# Editing a minibinder against a TopBP1 BRCT domain

The target is a BRCT domain of DNA topoisomerase 2-binding protein 1-A from Xenopus laevis.

Target sequence: VYNMAMADVTISCTSLDKETREDVHHYVQIMGGCVYRDLNVSVTHLIAGEVGSKKYLVAASLEKPILLPSWVKELWEKSNQRIIRYSDV

Starting minibinder, 65 residues: SPEIEEILEELIRIVKRIAKAYKKDSKELEKPVRELLAELAGSGATSEEIKFKVAMALLELLEDD

All structures and outcomes here are a model's predictions, plausible but not confirmed by measurement.

## Round 1: F52Q

What happens when Phe52, in the binder's third helix, becomes glutamine?

Prediction: F52Q comes out behind. In the starting design, the phenylalanine ring lies against Leu39, Asn40 and Val41 in a target loop and also reaches the target's Leu62. With glutamine, the model cannot place the binder reliably. This patch is mostly hydrophobic, so a polar amide is probably a poor cover for it. The starting sequence remains the working design.

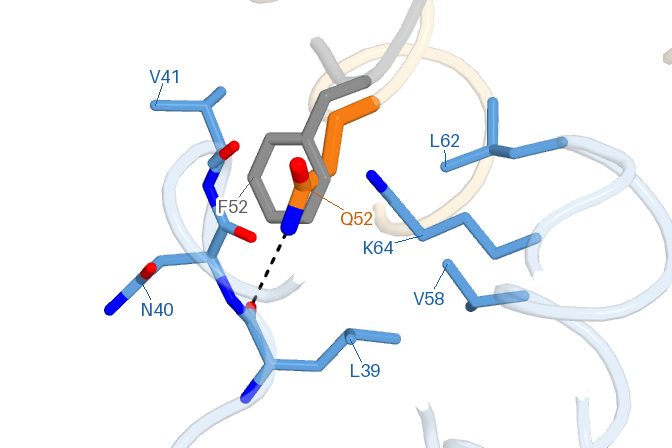
F52Q, with the old side chain in gray, the new one in orange, and target residues Leu39, Asn40, Val41, Val58, Leu62 and Lys64 in blue. Throughout, dashed lines are the polar contacts of just the one model drawn; the discussion ignores those that don't recur across predictions.

## Round 2: E6Q

Does E6Q, which removes a negative charge early in the binder's first helix, make a difference?

Prediction: binding is essentially unchanged. Neither glutamate nor glutamine makes lasting contact with the target here, so the charge has no obvious partner to lose. The working design keeps Glu6.

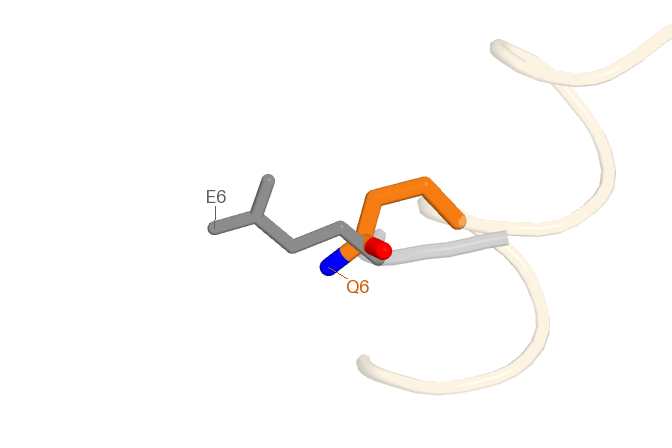
E6Q, with no target residue near enough to show.

## Round 3: E48I/E49Y

How does the binder fare with isoleucine and tyrosine replacing two neighboring glutamates in its third helix?

Prediction: affinity falls with E48I/E49Y. Both glutamates sit at the rim of the interface, where Glu48 grazes the target's Val41 and Lys64, and Glu49 brushes Val41. The variant has no dependable binding pose. Losing negative charge near a lysine could matter, as could the added bulk, but the two edits cannot be judged separately. Both glutamates stay.

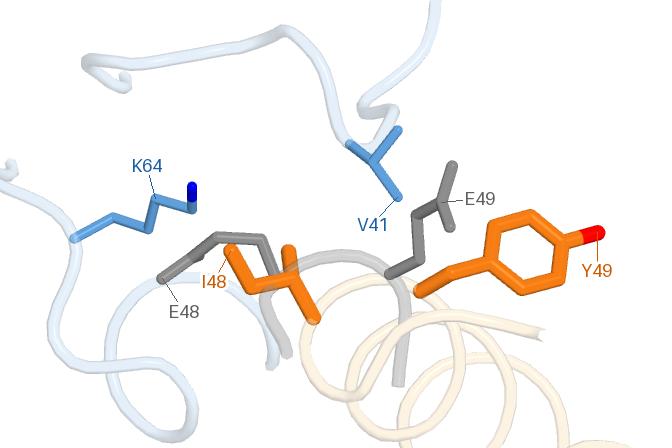
E48I/E49Y beside the target's Val41 and Lys64.

## Round 4: I18L/F52L

What do leucines at position 18, in the first helix, and position 52, in the third, do together?

Prediction: I18L/F52L stabilizes the complex. Ile18 rests on the target's Ser61, while Leu18 keeps that contact and extends to Leu57. Leucine branches farther from the backbone than isoleucine, which may help it reach this hydrophobic neighbor. Leu52 holds on to the target's Asn40 and Val41 but gives up the ring's packing against Leu39 and Leu62.

Neither edit is tested alone, so the gain belongs to the pair. Taken with round 1, it suggests that position 52 needs hydrophobic character but can do without an aromatic ring. Both leucines enter the working design.

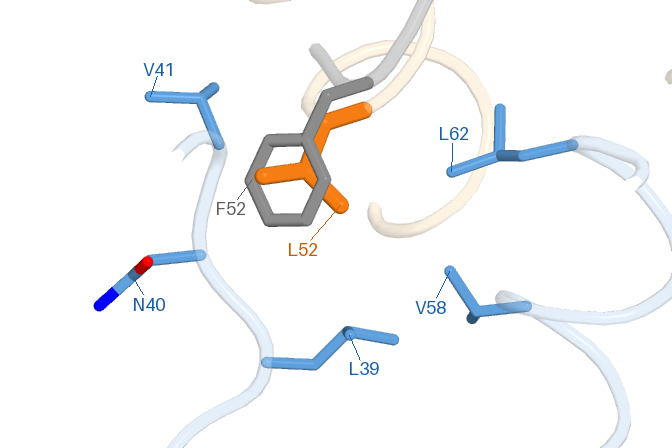
The F52L edit of this pair, among target residues Leu39, Asn40, Val41, Val58 and Leu62.

## Round 5: A57T

What is the effect of A57T, which adds a branched, polar side chain to the binder's third helix?

Prediction: affinity holds about level. The binder's residue 57 has no steady contact with the target as either alanine or threonine. Nearby, its Ala55 settles against the target's Leu62, but this brings no clear benefit. The edit is not carried forward.

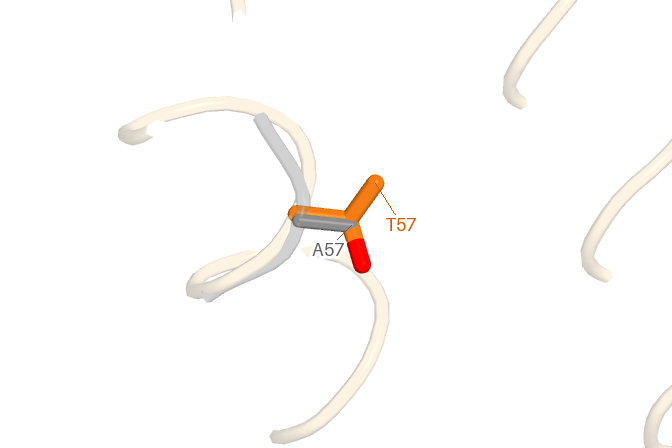
A57T, with no target residue within drawing range.

## Round 6: M56E

What follows when Met56, in the binder's third helix, is exchanged for a charged glutamate?

Prediction: M56E leaves binding much as it was. In the working design, Met56 only skims the target's Leu39, and Glu56 lightly touches Leu39 and Val58. Burying a charge against such hydrophobic residues would normally be costly, but contact this light may leave the carboxylate exposed to water. Met56 is retained.

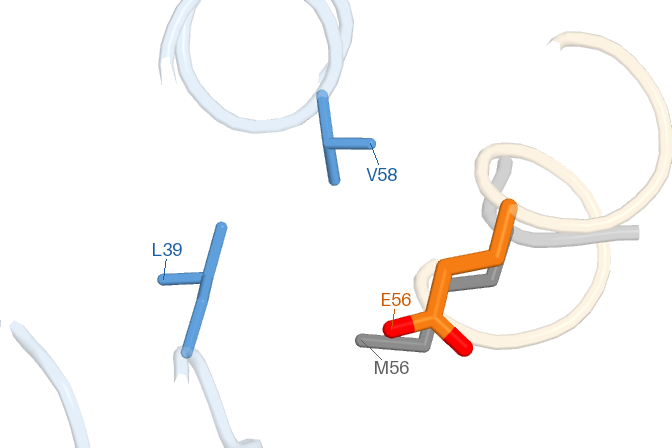
M56E next to the target's Leu39 and Val58.

## Round 7: I14A

How does the complex respond when I14A shortens a side chain in the binder's first helix?

Prediction: affinity drops sharply. Ile14 nestles against Ser61 and Leu62 on the target's helix, and with alanine the model no longer settles on a pose. A methyl group probably cannot fill the space that isoleucine occupies, leaving a gap beside Leu62. The working design keeps Ile14.

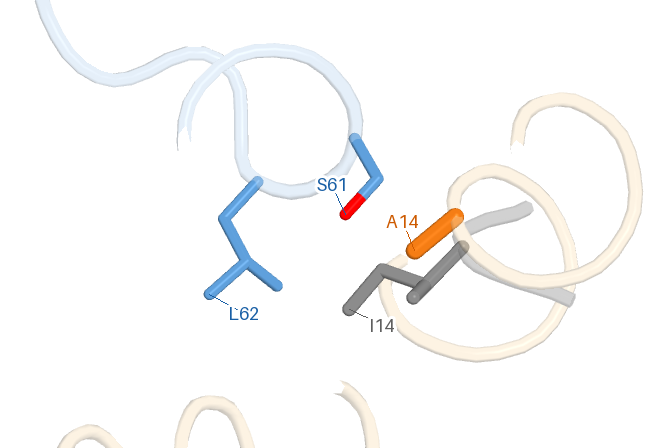
I14A facing the target's Ser61 and Leu62.

## Round 8: E48Q/E63D

What comes of two conservative edits in the binder's third helix, one neutralizing a glutamate and the other shortening one?

Prediction: E48Q/E63D reduces binding. The binder's Glu63 forms a salt bridge with the target's Lys54, while Glu48 only brushes Val41. The variant's placement on the target is uncertain.

Aspartate keeps the charge but is one carbon shorter, so it may struggle to reach the lysine. However, Glu48 is also replaced in round 3, another loss, and could contribute here too. Neither edit is kept.

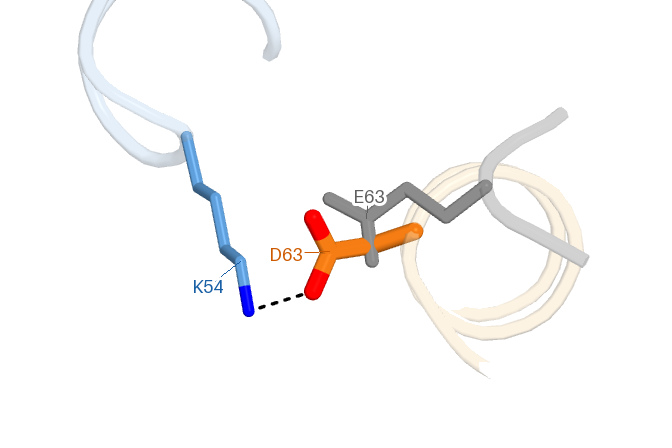
The E63D edit of this pair, near the target's Lys54.

## Round 9: E63R

What if the binder's Glu63 takes the opposite charge, as arginine?

Prediction: E63R strongly destabilizes the complex. Glutamate pairs with the target's Lys54, whereas the arginine variant yields no trustworthy pose. The likely cause is that the edit both removes an attraction and brings a positive charge toward the lysine. Glu63 remains in the working design.

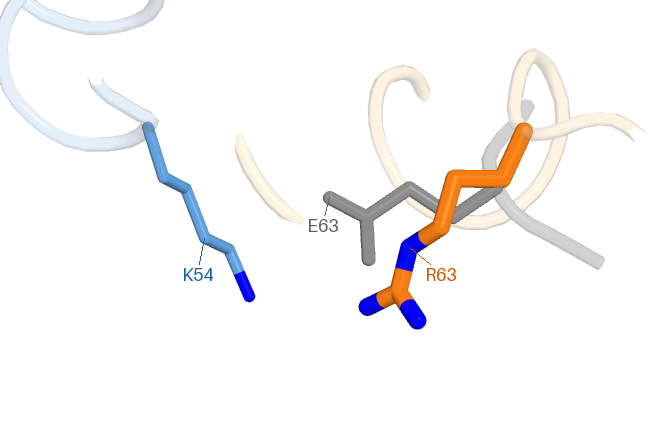
E63R and the target's Lys54.

## Round 10: Y22V/L59W

What is the result of a smaller residue at position 22, in the first helix, together with a larger one at position 59, in the third?

Prediction: Y22V/L59W comes out far behind. Tyr22 leans on the target's Leu57, and Leu59 sits against both Lys54 and Leu57. After the edits, the model finds no convincing way to dock the binder.

Valine may be too short to take over from the tyrosine, and tryptophan may be too large to fit against the target's helix. Either or both could be responsible, and both are discarded.

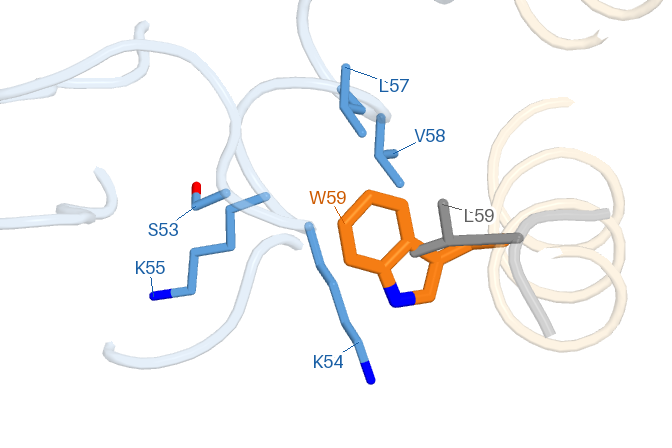
The L59W edit, with the variant overlaid on the earlier design's pose, near target residues Ser53, Lys54, Lys55, Leu57 and Val58.

## Round 11: I14T/L18M

How do threonine and methionine perform at positions 14 and 18, a turn apart in the binder's first helix?

Prediction: affinity decreases steeply with I14T/L18M. Ile14 and Leu18 flank the target's Ser61, with Ile14 also meeting Leu62 and Leu18 meeting Leu57. No reliable pose survives the change.

Threonine is branched like isoleucine but smaller and more polar, so the loss fits the result with alanine in round 7. The more flexible methionine may add to it, though its share is unknown. Ile14 and Leu18 stay.

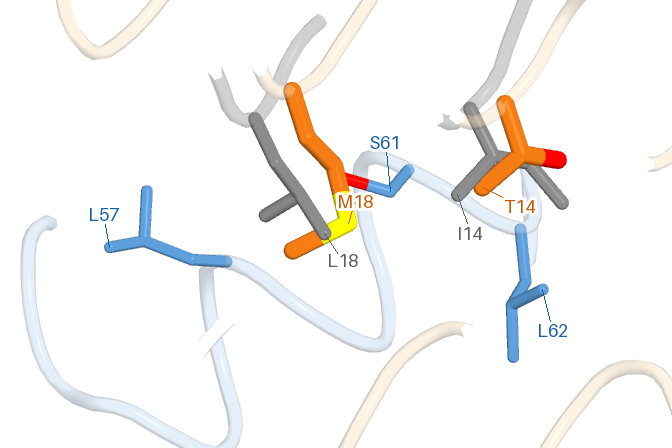
I14T/L18M alongside the target's Leu57, Ser61 and Leu62.

## Round 12: A38G

Does A38G, in the binder's second helix, alter the picture?

Prediction: it comes out about even. Position 38 makes no consistent contact with the target before or after the edit. Glycine generally weakens helices, but no such cost is apparent in this comparison. The working design keeps alanine.

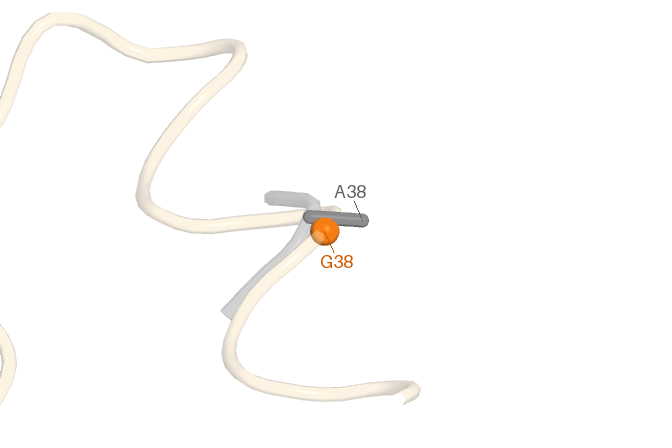
A38G, too far from the target for any of its residues to appear.

## Round 13: D65N

What happens when the binder's last residue, in the tail after the third helix, changes from aspartate to asparagine?

Prediction: D65N improves binding. The edit removes a negative charge while keeping nearly the same shape. Neither residue touches the target in any steady way, so the contacts do not explain the gain. Asn65 joins the working design.

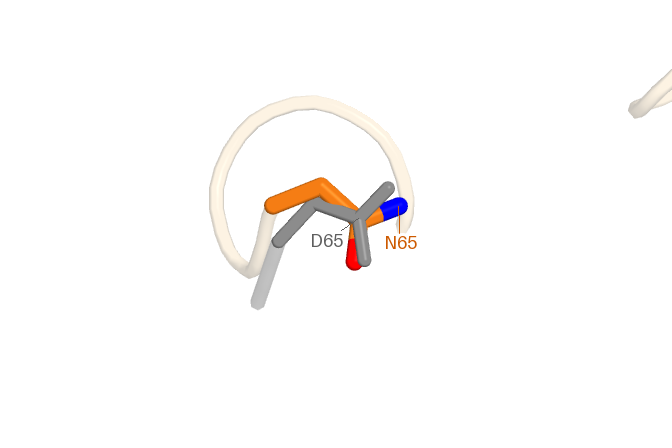
D65N at the end of the binder, with no target residue close enough to draw.

## Round 14: L59V

What does L59V do by trimming a carbon from this side chain in the third helix?

Prediction: affinity rises substantially. Leu59 lies against the target's Lys54 and Leu57, and Val59 keeps both while adding Val58. The binder's neighboring Glu60 now packs against Lys54 and forms a salt bridge with it, and Ala55 meets the target's Leu62.

The smaller side chain probably lets the third helix sit more snugly on the target. That would also fit the loss in round 10, although tryptophan is not tested alone there. The Ala55 contact is unlikely to be the main cause, since it appears without benefit in round 5. Val59 becomes part of the working design.

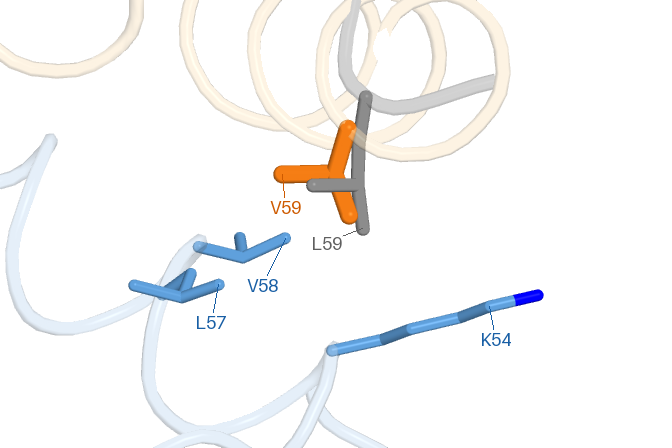
L59V against the target's Lys54, Leu57 and Val58.

## Round 15: E63R

How does E63R play out in a working design that now carries Val59 and Asn65?

Prediction: binding is reduced, though less severely than in round 9. The binder's Glu63 now packs against the target's Lys54, with Glu60 supplying the salt bridge. Arg63 keeps the packing but puts its positive charge close to the lysine's. Repulsion is the likely cost, perhaps cushioned by the improved fit around Val59 and Glu60. Glu63 is kept.

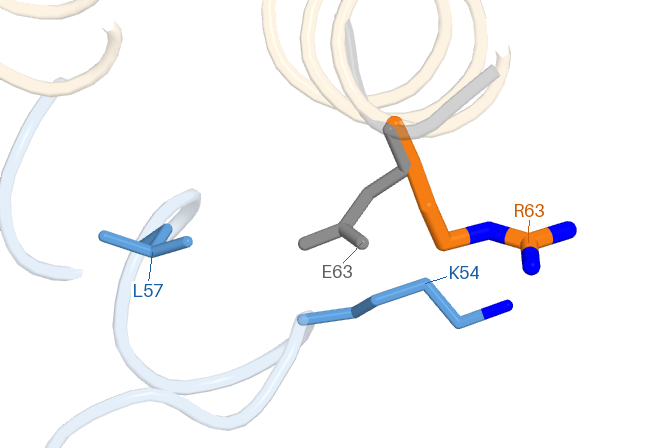
E63R near the target's Lys54 and Leu57.

## Round 16: R13G

What changes when R13G removes a long, charged side chain from the binder's first helix?

Prediction: affinity neither rises nor falls appreciably. Although it sits next to the sensitive Ile14, position 13 has no stable target contact as arginine or glycine. Consecutive residues point about 100 degrees apart around a helix, which probably explains why these neighbors behave so differently. Arg13 stays.

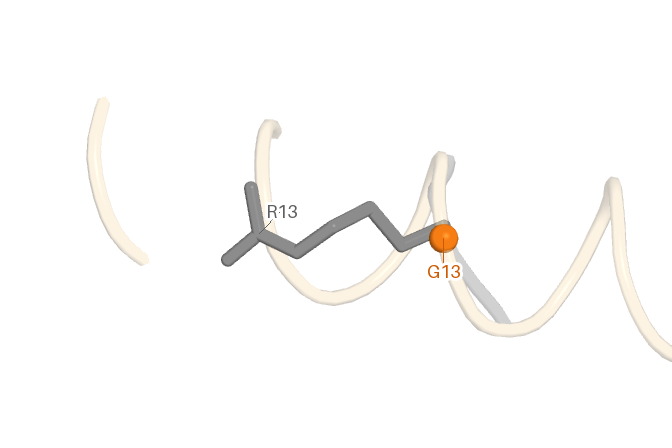
R13G, with no target residue nearby to display.

## The final design

The best design is the one from round 14, carrying I18L/F52L/L59V/D65N. It comes out far ahead of the start in the prediction, and its interface is modelled with confidence.

Final sequence: SPEIEEILEELIRIVKRLAKAYKKDSKELEKPVRELLAELAGSGATSEEIKLKVAMALVELLEDN

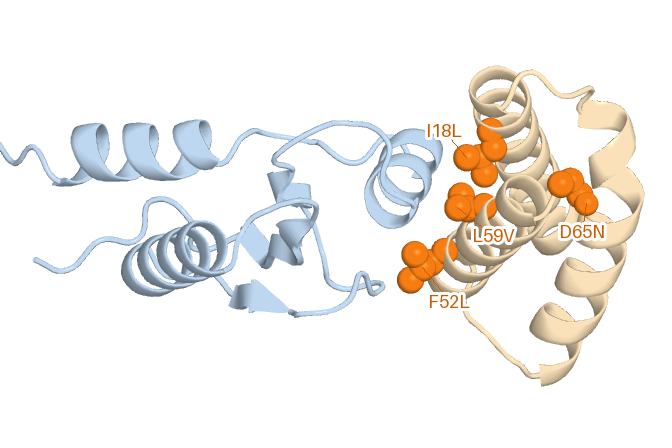
The final complex, with the target in pale blue, the binder in pale orange, and side chains that differ from the start as orange spheres.

## What this target wants from a binder

The predictions favor hydrophobic side chains fitted closely to the target's helix from Lys54 to Leu62. On the binder's first helix, that means full-sized aliphatic residues, Ile14 and Leu18, around Ser61, with Tyr22 covering Leu57. The binder's Arg17 hydrogen-bonds to the Ser61 backbone and forms a salt bridge with the target's Glu63, though no edit tests its importance.

On the third helix, the predictions favor a compact valine at position 59 and a hydrophobic residue at 52, where leucine covers the target's Leu39, Asn40 and Val41. Glutamates at binder positions 60 and 63 suit the target's Lys54. Ala55, Met56 and Glu49 round out the interface, and Asn65 is preferred for reasons the contacts do not reveal.

The clearest things to avoid are alanine at 14, glutamine at 52 and a positive charge at 63. Threonine at 14, valine at 22, tryptophan at 59 and replacements for Glu48 or Glu49 also deserve caution, though each loses only as part of a pair. The edits tried at binder positions 6, 13, 38, 56 and 57 barely move predicted binding.